Researcher: The target is a BLUF domain-containing protein from Acinetobacter: MMFQLCYVSTSASSENEILMDLRDILGEARDFNVQHDITGVLYFADKYFFQCLEGDEDAIKILYEKLKNDKRHYELRNFQPKTIQTAHFSKWAMKYVNRSGDVHDYFKSLGLDGFQPYELKDEEIDHFLVKLYELNADQV

The starting nanobody, numbered sequentially along its chain, is: QVQLVESGGGLVQAGGSLRLSCAASGSVFSNADVGWYRQAPGKQRELVAAISSDGSADYADSVKGRFTLSRDNAKNTVYLQMNSLKPEDTAVYYCNVIADHEYWGQGTQVTVSS

Here is the predicted structure of the unmutated complex.
Amino acid sequence: MMFQLCYVSTSASSENEILMDLRDILGEARDFNVQHDITGVLYFADKYFFQCLEGDEDAIKILYEKLKNDKRHYELRNFQPKTIQTAHFSKWAMKYVNRSGDVHDYFKSLGLDGFQPYELKDEEIDHFLVKLYELNADQV
Amino acid sequence: QVQLVESGGGLVQAGGSLRLSCAASGSVFSNADVGWYRQAPGKQRELVAAISSDGSADYADSVKGRFTLSRDNAKNTVYLQMNSLKPEDTAVYYCNVIADHEYWGQGTQVTVSS
């Protein structure tokens, strides 16, 4: 059995620095997650992050406390944590997905104007994770 | 599997220009975020510039105004235009793609003589 924690936050990076800060964030996240057997996904668009973390409950709670203190984002809000049988993102220490038309369309189907992750309800999370899993973030 | 091939490096006099290319193998490059790093002998690798899938780009302070990134998604290629080159720009330049995993090219040498 595995713990799943999803959260949203707002990037504190300036628009002239966000792409470079993202690369630092991803490198740090991937290193930490490999060391602690954490897997997940990170989506970034329109200054907002959505992240899903899957793994050991104690490890994820420690990581989340570190994320709360990371000055590169603010206004963190987590969704209801869950116990899951199988990780959705087991292939990745952190799958990265940037702006996608499929995500935009998913939010429009919810009555929202594009990616507005603070407006997601707990019951909408599982379907959003399926969308993120299906995206080919690198089809090169 | 993703393969990245850098080209366009070489020897140039200070004040000159070079254009580096990063071509990716595969069917779709249009969704990838691409970065250029450089590493001079004895120094740590540093991020120089990055370009998102929509074409917006960020630059390190040391290259702002001199370097310009662009992408041609039809050719699965990102270009780094380097103008007003200085001896301090001498390094091996690496193309990098972040996605589900992190991918690196083998690098291309840029040497700027005074």
């Amino acid at each position: 059995m595995m713990f799943q924690l999803c959260y949203v936050s707002t990037s504190a990076s300036s628009e002239n620095e966000i792409l470079m800060d993202l690369r630092d964030i991803l490198g740090e996240a991937r290193d930490f997650n490999v060391q602690h057997d954490i897997t997940g996904v990170l989506y970034f668009a329109d200054k907002y992050f959505f992240q899903c973390l899957e793994g050991d409950e104690d490890a994820i709670k420690i990581l989340y406390e570190k994320l709360k203190n990371d000055k590169r984002h603010y206004e963190l809000r987590n969704f209801q944590p869950k116990t899951i049988q199988t990780a959705h993102f087991s292939k990745w220490a952190m799958k990265y997905v940037n702006r996608s038309g499929d995500v935009h369309d998913y939010f429009k189907s919810l009555g929202l104007d594009g990616f507005q992750p603070y407006e997601l309800k707990d019951e909408e999370i599982d379907h959003f994770l399926v969308k993120l899993y299906e995206l080919n973030a690198d089809q090169v | 599997q993703v393969q990245l091939v850098e080209s366009g490096g070489g020897l140039v006099q200070a004040g000159g220009s070079l254009r580096l290319s990063c071509a990716a193998s595969g069917s779709v490059f249009s969704n990838a975020d691409v970065g250029w790093y450089r590493q001079a002998p004895g120094k740590q690798r540093e991020l120089v510039a990055a370009i998102s899938s929509d074409g917006s780009a960020d630059y390190a302070d040391s290259v702002k105004g001199r370097f310009t990134l662009s992408r041609d998604n039809a050719k699965n290629t990102v270009y780094l235009q380097m103008n007003s080159l200085k001896p301090e720009d001498t390094a091996v330049y690496y193309c990098n793609v972040i996605a589900d995993h992190e991918y690196w090219g083998q690098g291309t040498q840029v040497t700027v003589s005074s």

Modeller: All structures and binding effects here are computed predictions, not experimental measurements.

Researcher: What does tyrosine in place of Asn31 do in the binder's CDR1 loop?

Modeller: It is predicted to weaken binding greatly. Asn31 only grazes the target's Asn98, Asn136 and Gln139. A bulky ring may not fit there, but the variant has no reliable binding pose to show the cause.

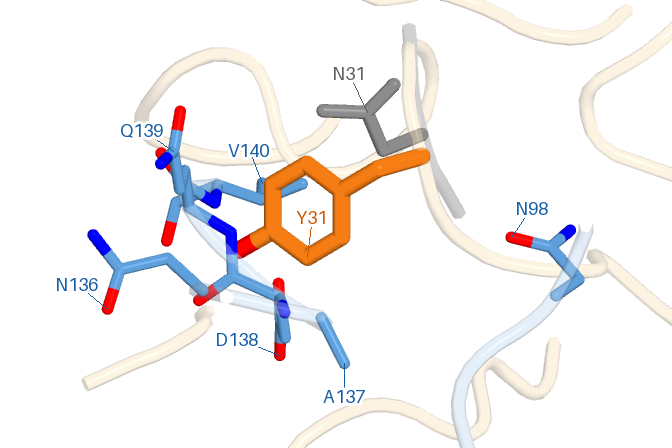
Tyrosine (orange) in place of Asn31 (gray), overlaid on the earlier pose, with target residues including Asn98, Asn136 and Gln139 in blue. Here and below, any dashes link polar atoms that lie close in one sampled model; the description keeps to bonds found in a majority of the models.

Researcher: And aspartate in place of Asn31, with threonine in place of Ile98 in CDR3?

Modeller: A large predicted loss, with no dependable pose. Ile98 rests against the target's Arg23, Leu26 and Tyr96, which a smaller, more polar threonine may cover poorly. Either replacement could be responsible.

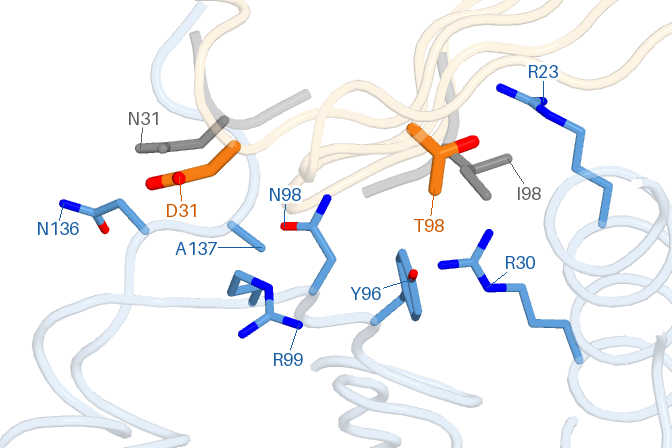
Aspartate in place of Asn31 and threonine in place of Ile98, overlaid on the earlier pose near target Arg23, Tyr96 and Asn98.

Researcher: What about isoleucine in place of Val28, in CDR1?

Modeller: Predicted binding is about the same, so the start remains the parent sequence. Valine's backbone hydrogen-bonds to that of the target's Gln139 and Val140, while isoleucine packs against them instead, apparently an even trade.

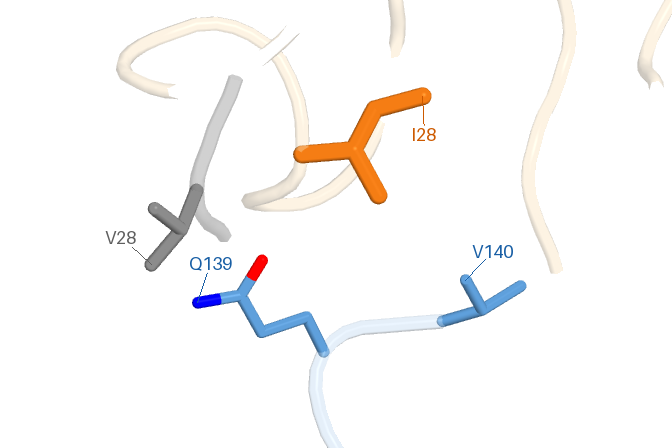
Isoleucine in place of Val28, beside target Gln139 and Val140.

Researcher: In CDR2, how does leucine in place of Ser56 fare?

Modeller: It is roughly level by the score and is not kept. Serine brushes the target's Leu19, and leucine only skims Glu15 and Leu19, so its extra hydrophobic surface seems little used.

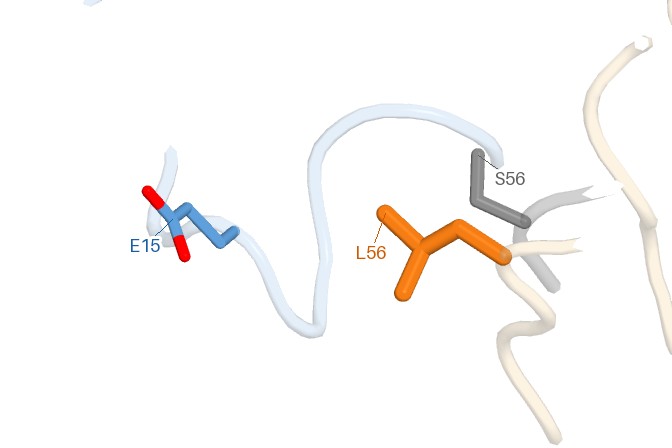
Leucine in place of Ser56, near target Glu15.

Researcher: Asparagine in place of Val28, plus tyrosine in place of Asn96 in CDR3?

Modeller: The pair is far inferior by the score and cannot be placed with confidence. Besides altering Val28, it removes the amide of Asn96, which hydrogen-bonds to the target's Arg23. That may matter, but this trial does not separate the replacements.

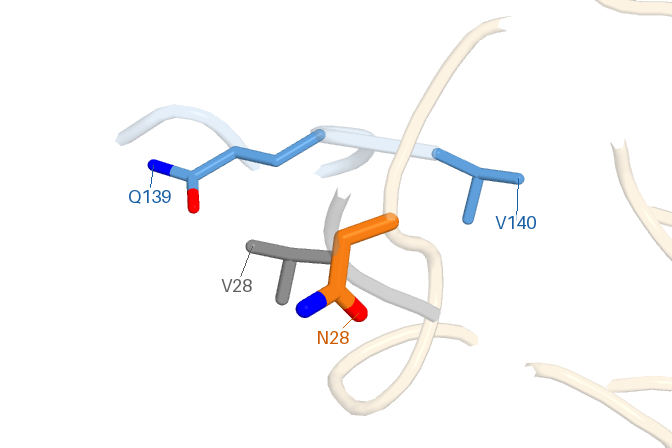
Asparagine in place of Val28, overlaid on the earlier pose beside target Gln139 and Val140.

Researcher: What of asparagine in place of Asp58 in CDR2, with glutamate in place of His101 in CDR3?

Modeller: Together they are predicted to strengthen binding, and this becomes the parent sequence. Asp58 lies against the target's Asn16, Glu17, Leu19 and Met20 and hydrogen-bonds to the backbone of Ile18 and Leu19. Asparagine keeps all that and adds a bond to the backbone of Glu15. A neutral amide that donates hydrogen bonds plausibly suits this acidic loop better.

Meanwhile, His101's packing against target Trp92 gives way to a faint contact between Glu101 and target Arg30, and the binder's Val2 stops packing against target Val140. Neither replacement can take sole credit.

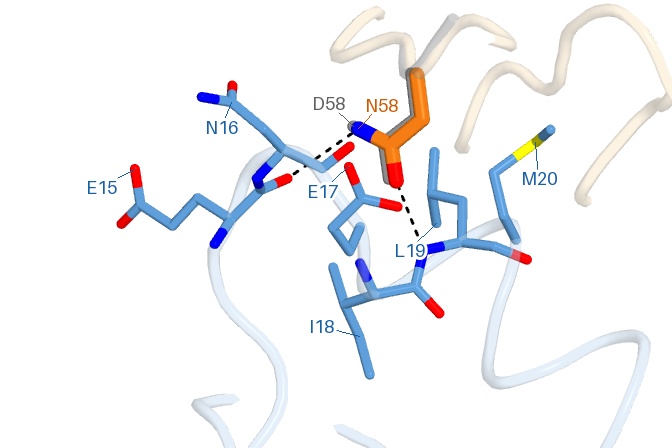
Asparagine in place of Asp58, along target Glu15 to Met20.

Researcher: Phenylalanine in place of Asn58, with threonine in place of Val97 in CDR3?

Modeller: Predicted binding falls sharply, and the pose is uncertain. A phenyl ring cannot reproduce the amide's hydrogen bonds to the target backbone. Val97 has only a glancing contact with target Arg23, though its replacement may also contribute.

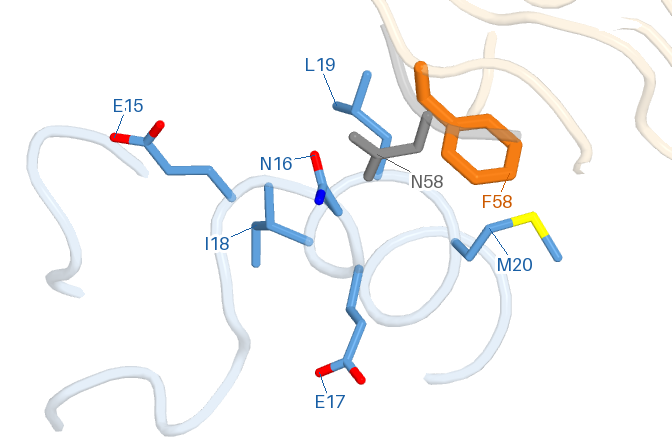
Phenylalanine in place of Asn58, with target Glu15 to Met20.

Researcher: How about glutamine in place of Gly35, in CDR1?

Modeller: That brings a large predicted loss and no trustworthy pose. Gly35 just reaches the target's Arg23, and there may be no room for a long side chain.

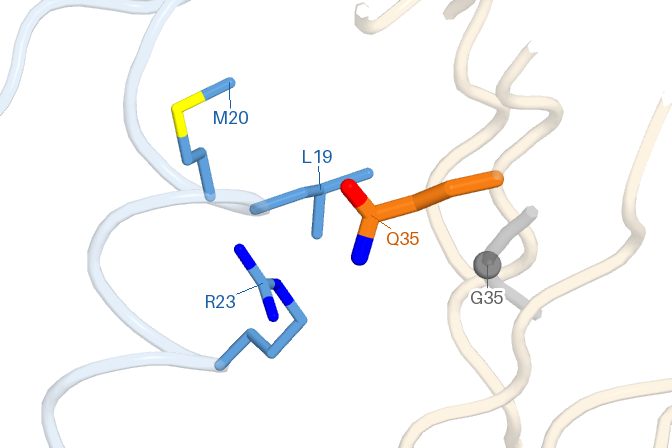
Glutamine in place of Gly35, near target Leu19, Met20 and Arg23.

Researcher: What happens with aspartate in place of Ile98?

Modeller: It is predicted to weaken binding. Packing against the target's Arg23, Leu26 and Tyr96 is exchanged for a salt bridge to Arg30. The binder's Glu102 also pairs with that arginine, while its Ala99 loses backbone hydrogen bonds to target Arg30 and Tyr96. The new charge pairs apparently cannot repay the lost packing and bonds.

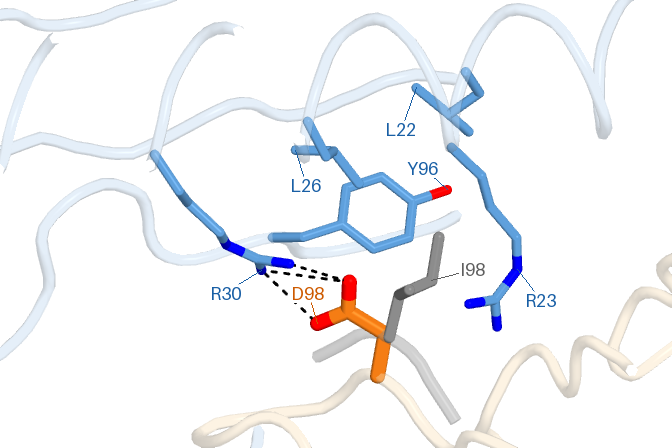
Aspartate in place of Ile98, among target Arg23, Leu26, Arg30 and Tyr96.

Researcher: And phenylalanine in place of Asn58 combined with tyrosine in place of Asn96?

Modeller: Far inferior by the score, with no reliable pose. Large rings replace amides that bond to the target's Glu15, Ile18 and Leu19 backbone and to Arg23. Lost bonds or crowding could explain it, at either position.

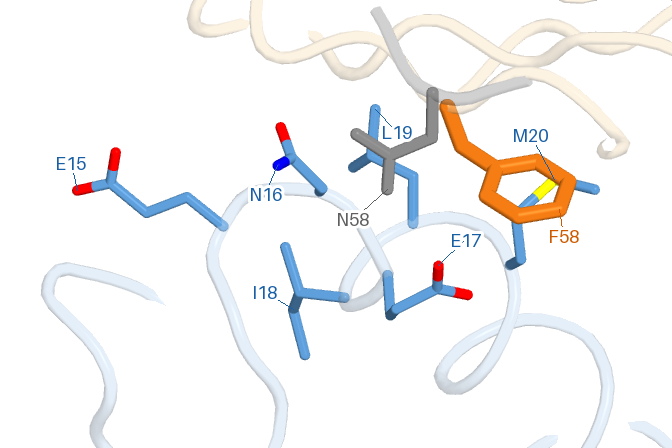
Phenylalanine in place of Asn58, overlaid on the earlier pose along target Glu15 to Met20.

Researcher: Threonine in place of Ser27 in CDR1, with aspartate in place of Asn58?

Modeller: The predicted loss is large. Ser27 has no lasting contact, whereas threonine hydrogen-bonds to the target's Asp138. Aspartate keeps the packing at 58 but gives up the bond to target Glu15. That fits a preference for asparagine, although the threonine could share the blame.

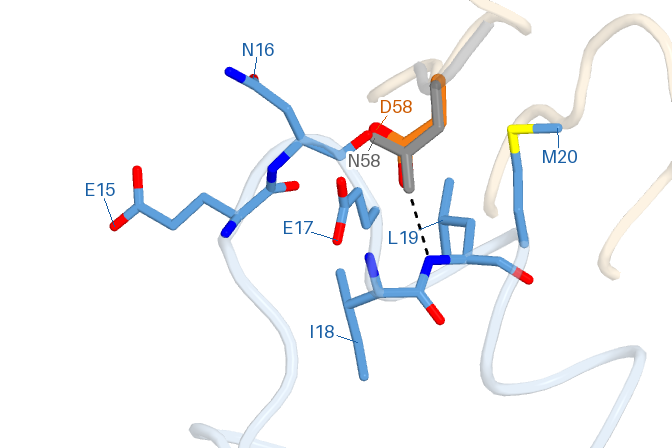
Aspartate in place of Asn58, beside target Glu15 to Met20.

Researcher: What does leucine in place of Ser56 do in the current parent sequence?

Modeller: Here it gives a predicted gain and is carried forward. Where serine only brushes the target's Leu19, leucine now packs against it, a natural hydrophobic pairing. The same replacement makes little difference without Asn58 and Glu101, which suggests that its value depends on how the rest of the binder sits.

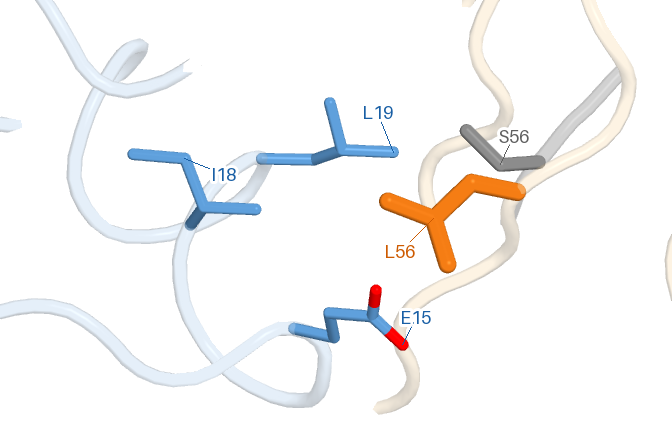
Leucine in place of Ser56, with target Glu15, Ile18 and Leu19.

Researcher: And leucine in place of Ala50, also in CDR2?

Modeller: It is predicted to weaken binding greatly. Alanine contacts the target's Leu19, and leucine reaches Met20 and Arg23 too. The binder's Ser53 gains a hydrogen bond to target Asn98, and its Asp54 a salt bridge to target Arg99. But target Arg23 loses packing from the binder's Leu47 and a backbone hydrogen bond from Asn96, and Asn58 stops packing against target Glu17. The extra bulk probably displaces well-seated neighbours.

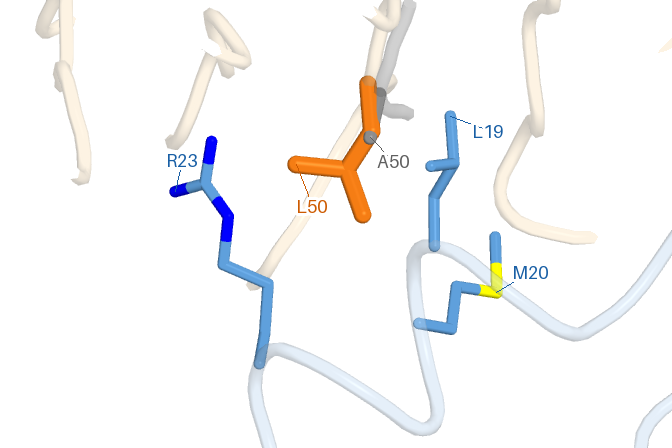
Leucine in place of Ala50, near target Leu19, Met20 and Arg23.

Researcher: What about alanine in place of Asp100, in CDR3?

Modeller: Predicted binding is essentially unchanged, and the parent sequence stays. Alanine still packs against the target's Trp92 and Lys95 and keeps the backbone pairing with Tyr96. A hydrogen bond to Trp92 goes, and one appears between the binder's Asn31 and target Asn98. The charge seems dispensable.

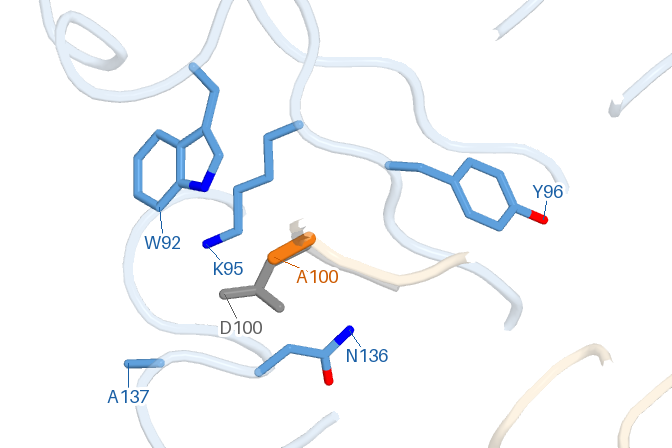
Alanine in place of Asp100, beside target Trp92, Lys95 and Tyr96.

Researcher: Arginine in place of Asp33 in CDR1, with serine in place of Asn96?

Modeller: A large predicted loss, leaving the pose unresolved. Both original residues hydrogen-bond to the target's Arg23. Another arginine could repel it and serine may be too short, but this trial cannot distinguish those effects.

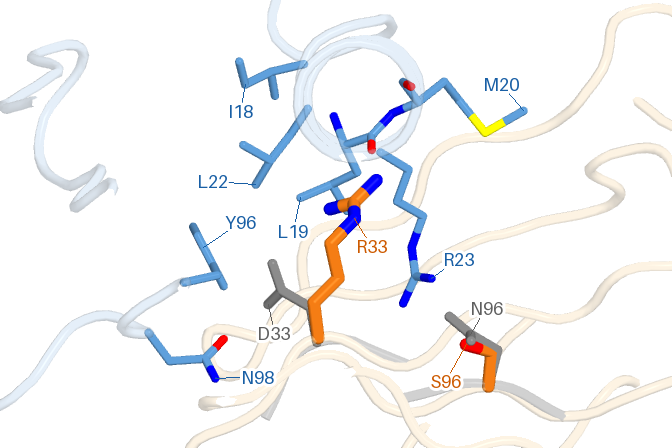
Arginine in place of Asp33 and serine in place of Asn96, overlaid on the earlier pose near target Arg23, Tyr96 and Asn98.

Researcher: How does arginine in place of Ala57, in CDR2, compare?

Modeller: It is about even by the score and is not adopted. Both side chains merely graze the target's Leu19. The binder's Asn31, Asp33 and Asp54 gain polar contacts with target Asn98, Tyr96 and Arg99 respectively, and it is unclear why these bring no benefit.

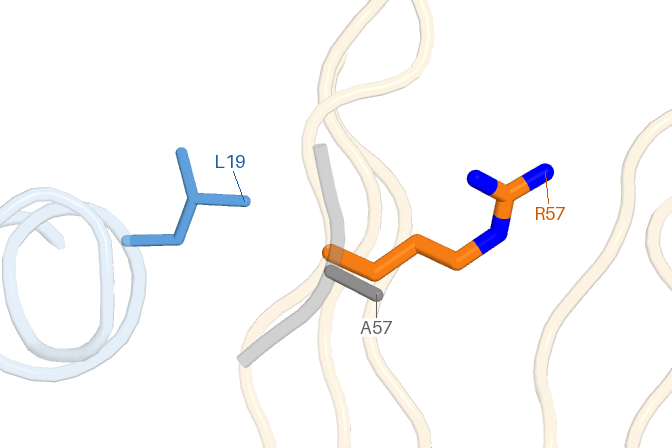
Arginine in place of Ala57, near target Leu19.

Researcher: And phenylalanine in place of Leu56?

Modeller: It is inferior by the score. The ring lies against the target's Glu15 instead of Leu19, probably a poorer partner for a hydrophobic group. New contacts from the binder's Val28 and Asn31 to target Gln139 and Asn98 do not make up the difference.

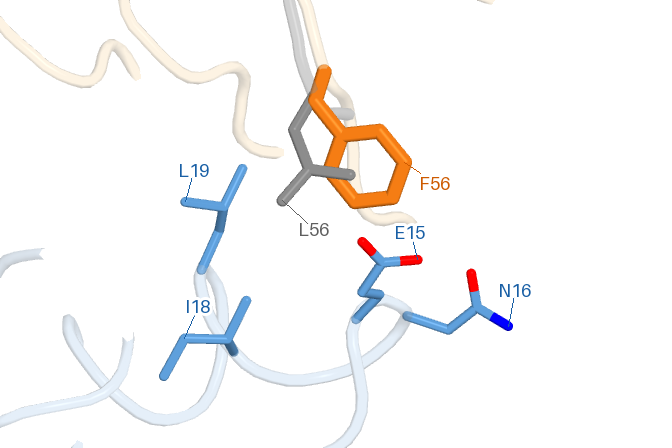
Phenylalanine in place of Leu56, with target Glu15 and Leu19.

Researcher: Which design is best overall?

Modeller: The one with leucine in place of Ser56, asparagine in place of Asp58 and glutamate in place of His101. It is far superior to the start by the score, with a confidently predicted interface: QVQLVESGGGLVQAGGSLRLSCAASGSVFSNADVGWYRQAPGKQRELVAAISSDGLANYADSVKGRFTLSRDNAKNTVYLQMNSLKPEDTAVYYCNVIADEEYWGQGTQVTVSS

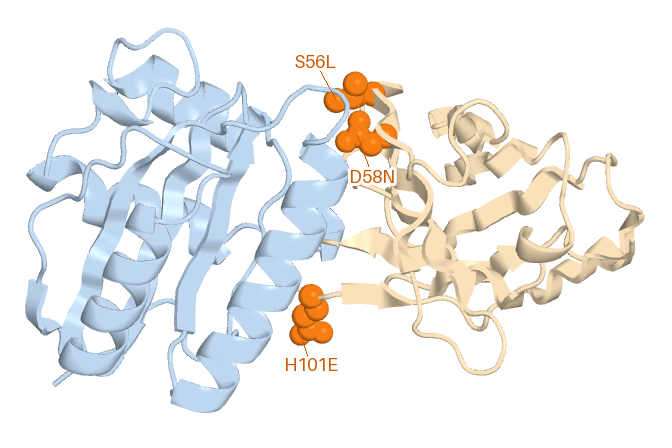
The final complex, with the target pale blue, the binder pale orange and the side chains that differ from the start as orange spheres.

Researcher: What does this target want from a binder?

Modeller: Around the target's helix residue Leu19 and the preceding acidic loop, the predictions favor a small Ala50, with Ser52 and an aliphatic Leu56 alongside. They also appear to favor an amide at binder position 58, though that is never tested alone. The target's Arg23 is held by the binder's framework Leu47 and by hydrogen bonds from Asp33 and Asn96. Binder position 98 does best with hydrophobic isoleucine against target Leu22, Arg23, Leu26 and Tyr96, while position 100 supplies packing and backbone bonding without needing a charge.

The predictions argue against bulk at binder positions 31, 35 and 50, phenylalanine at 56 and aspartate at 98. From paired replacements only, they also caution against rings at 58 or 96 and a positive charge at 33.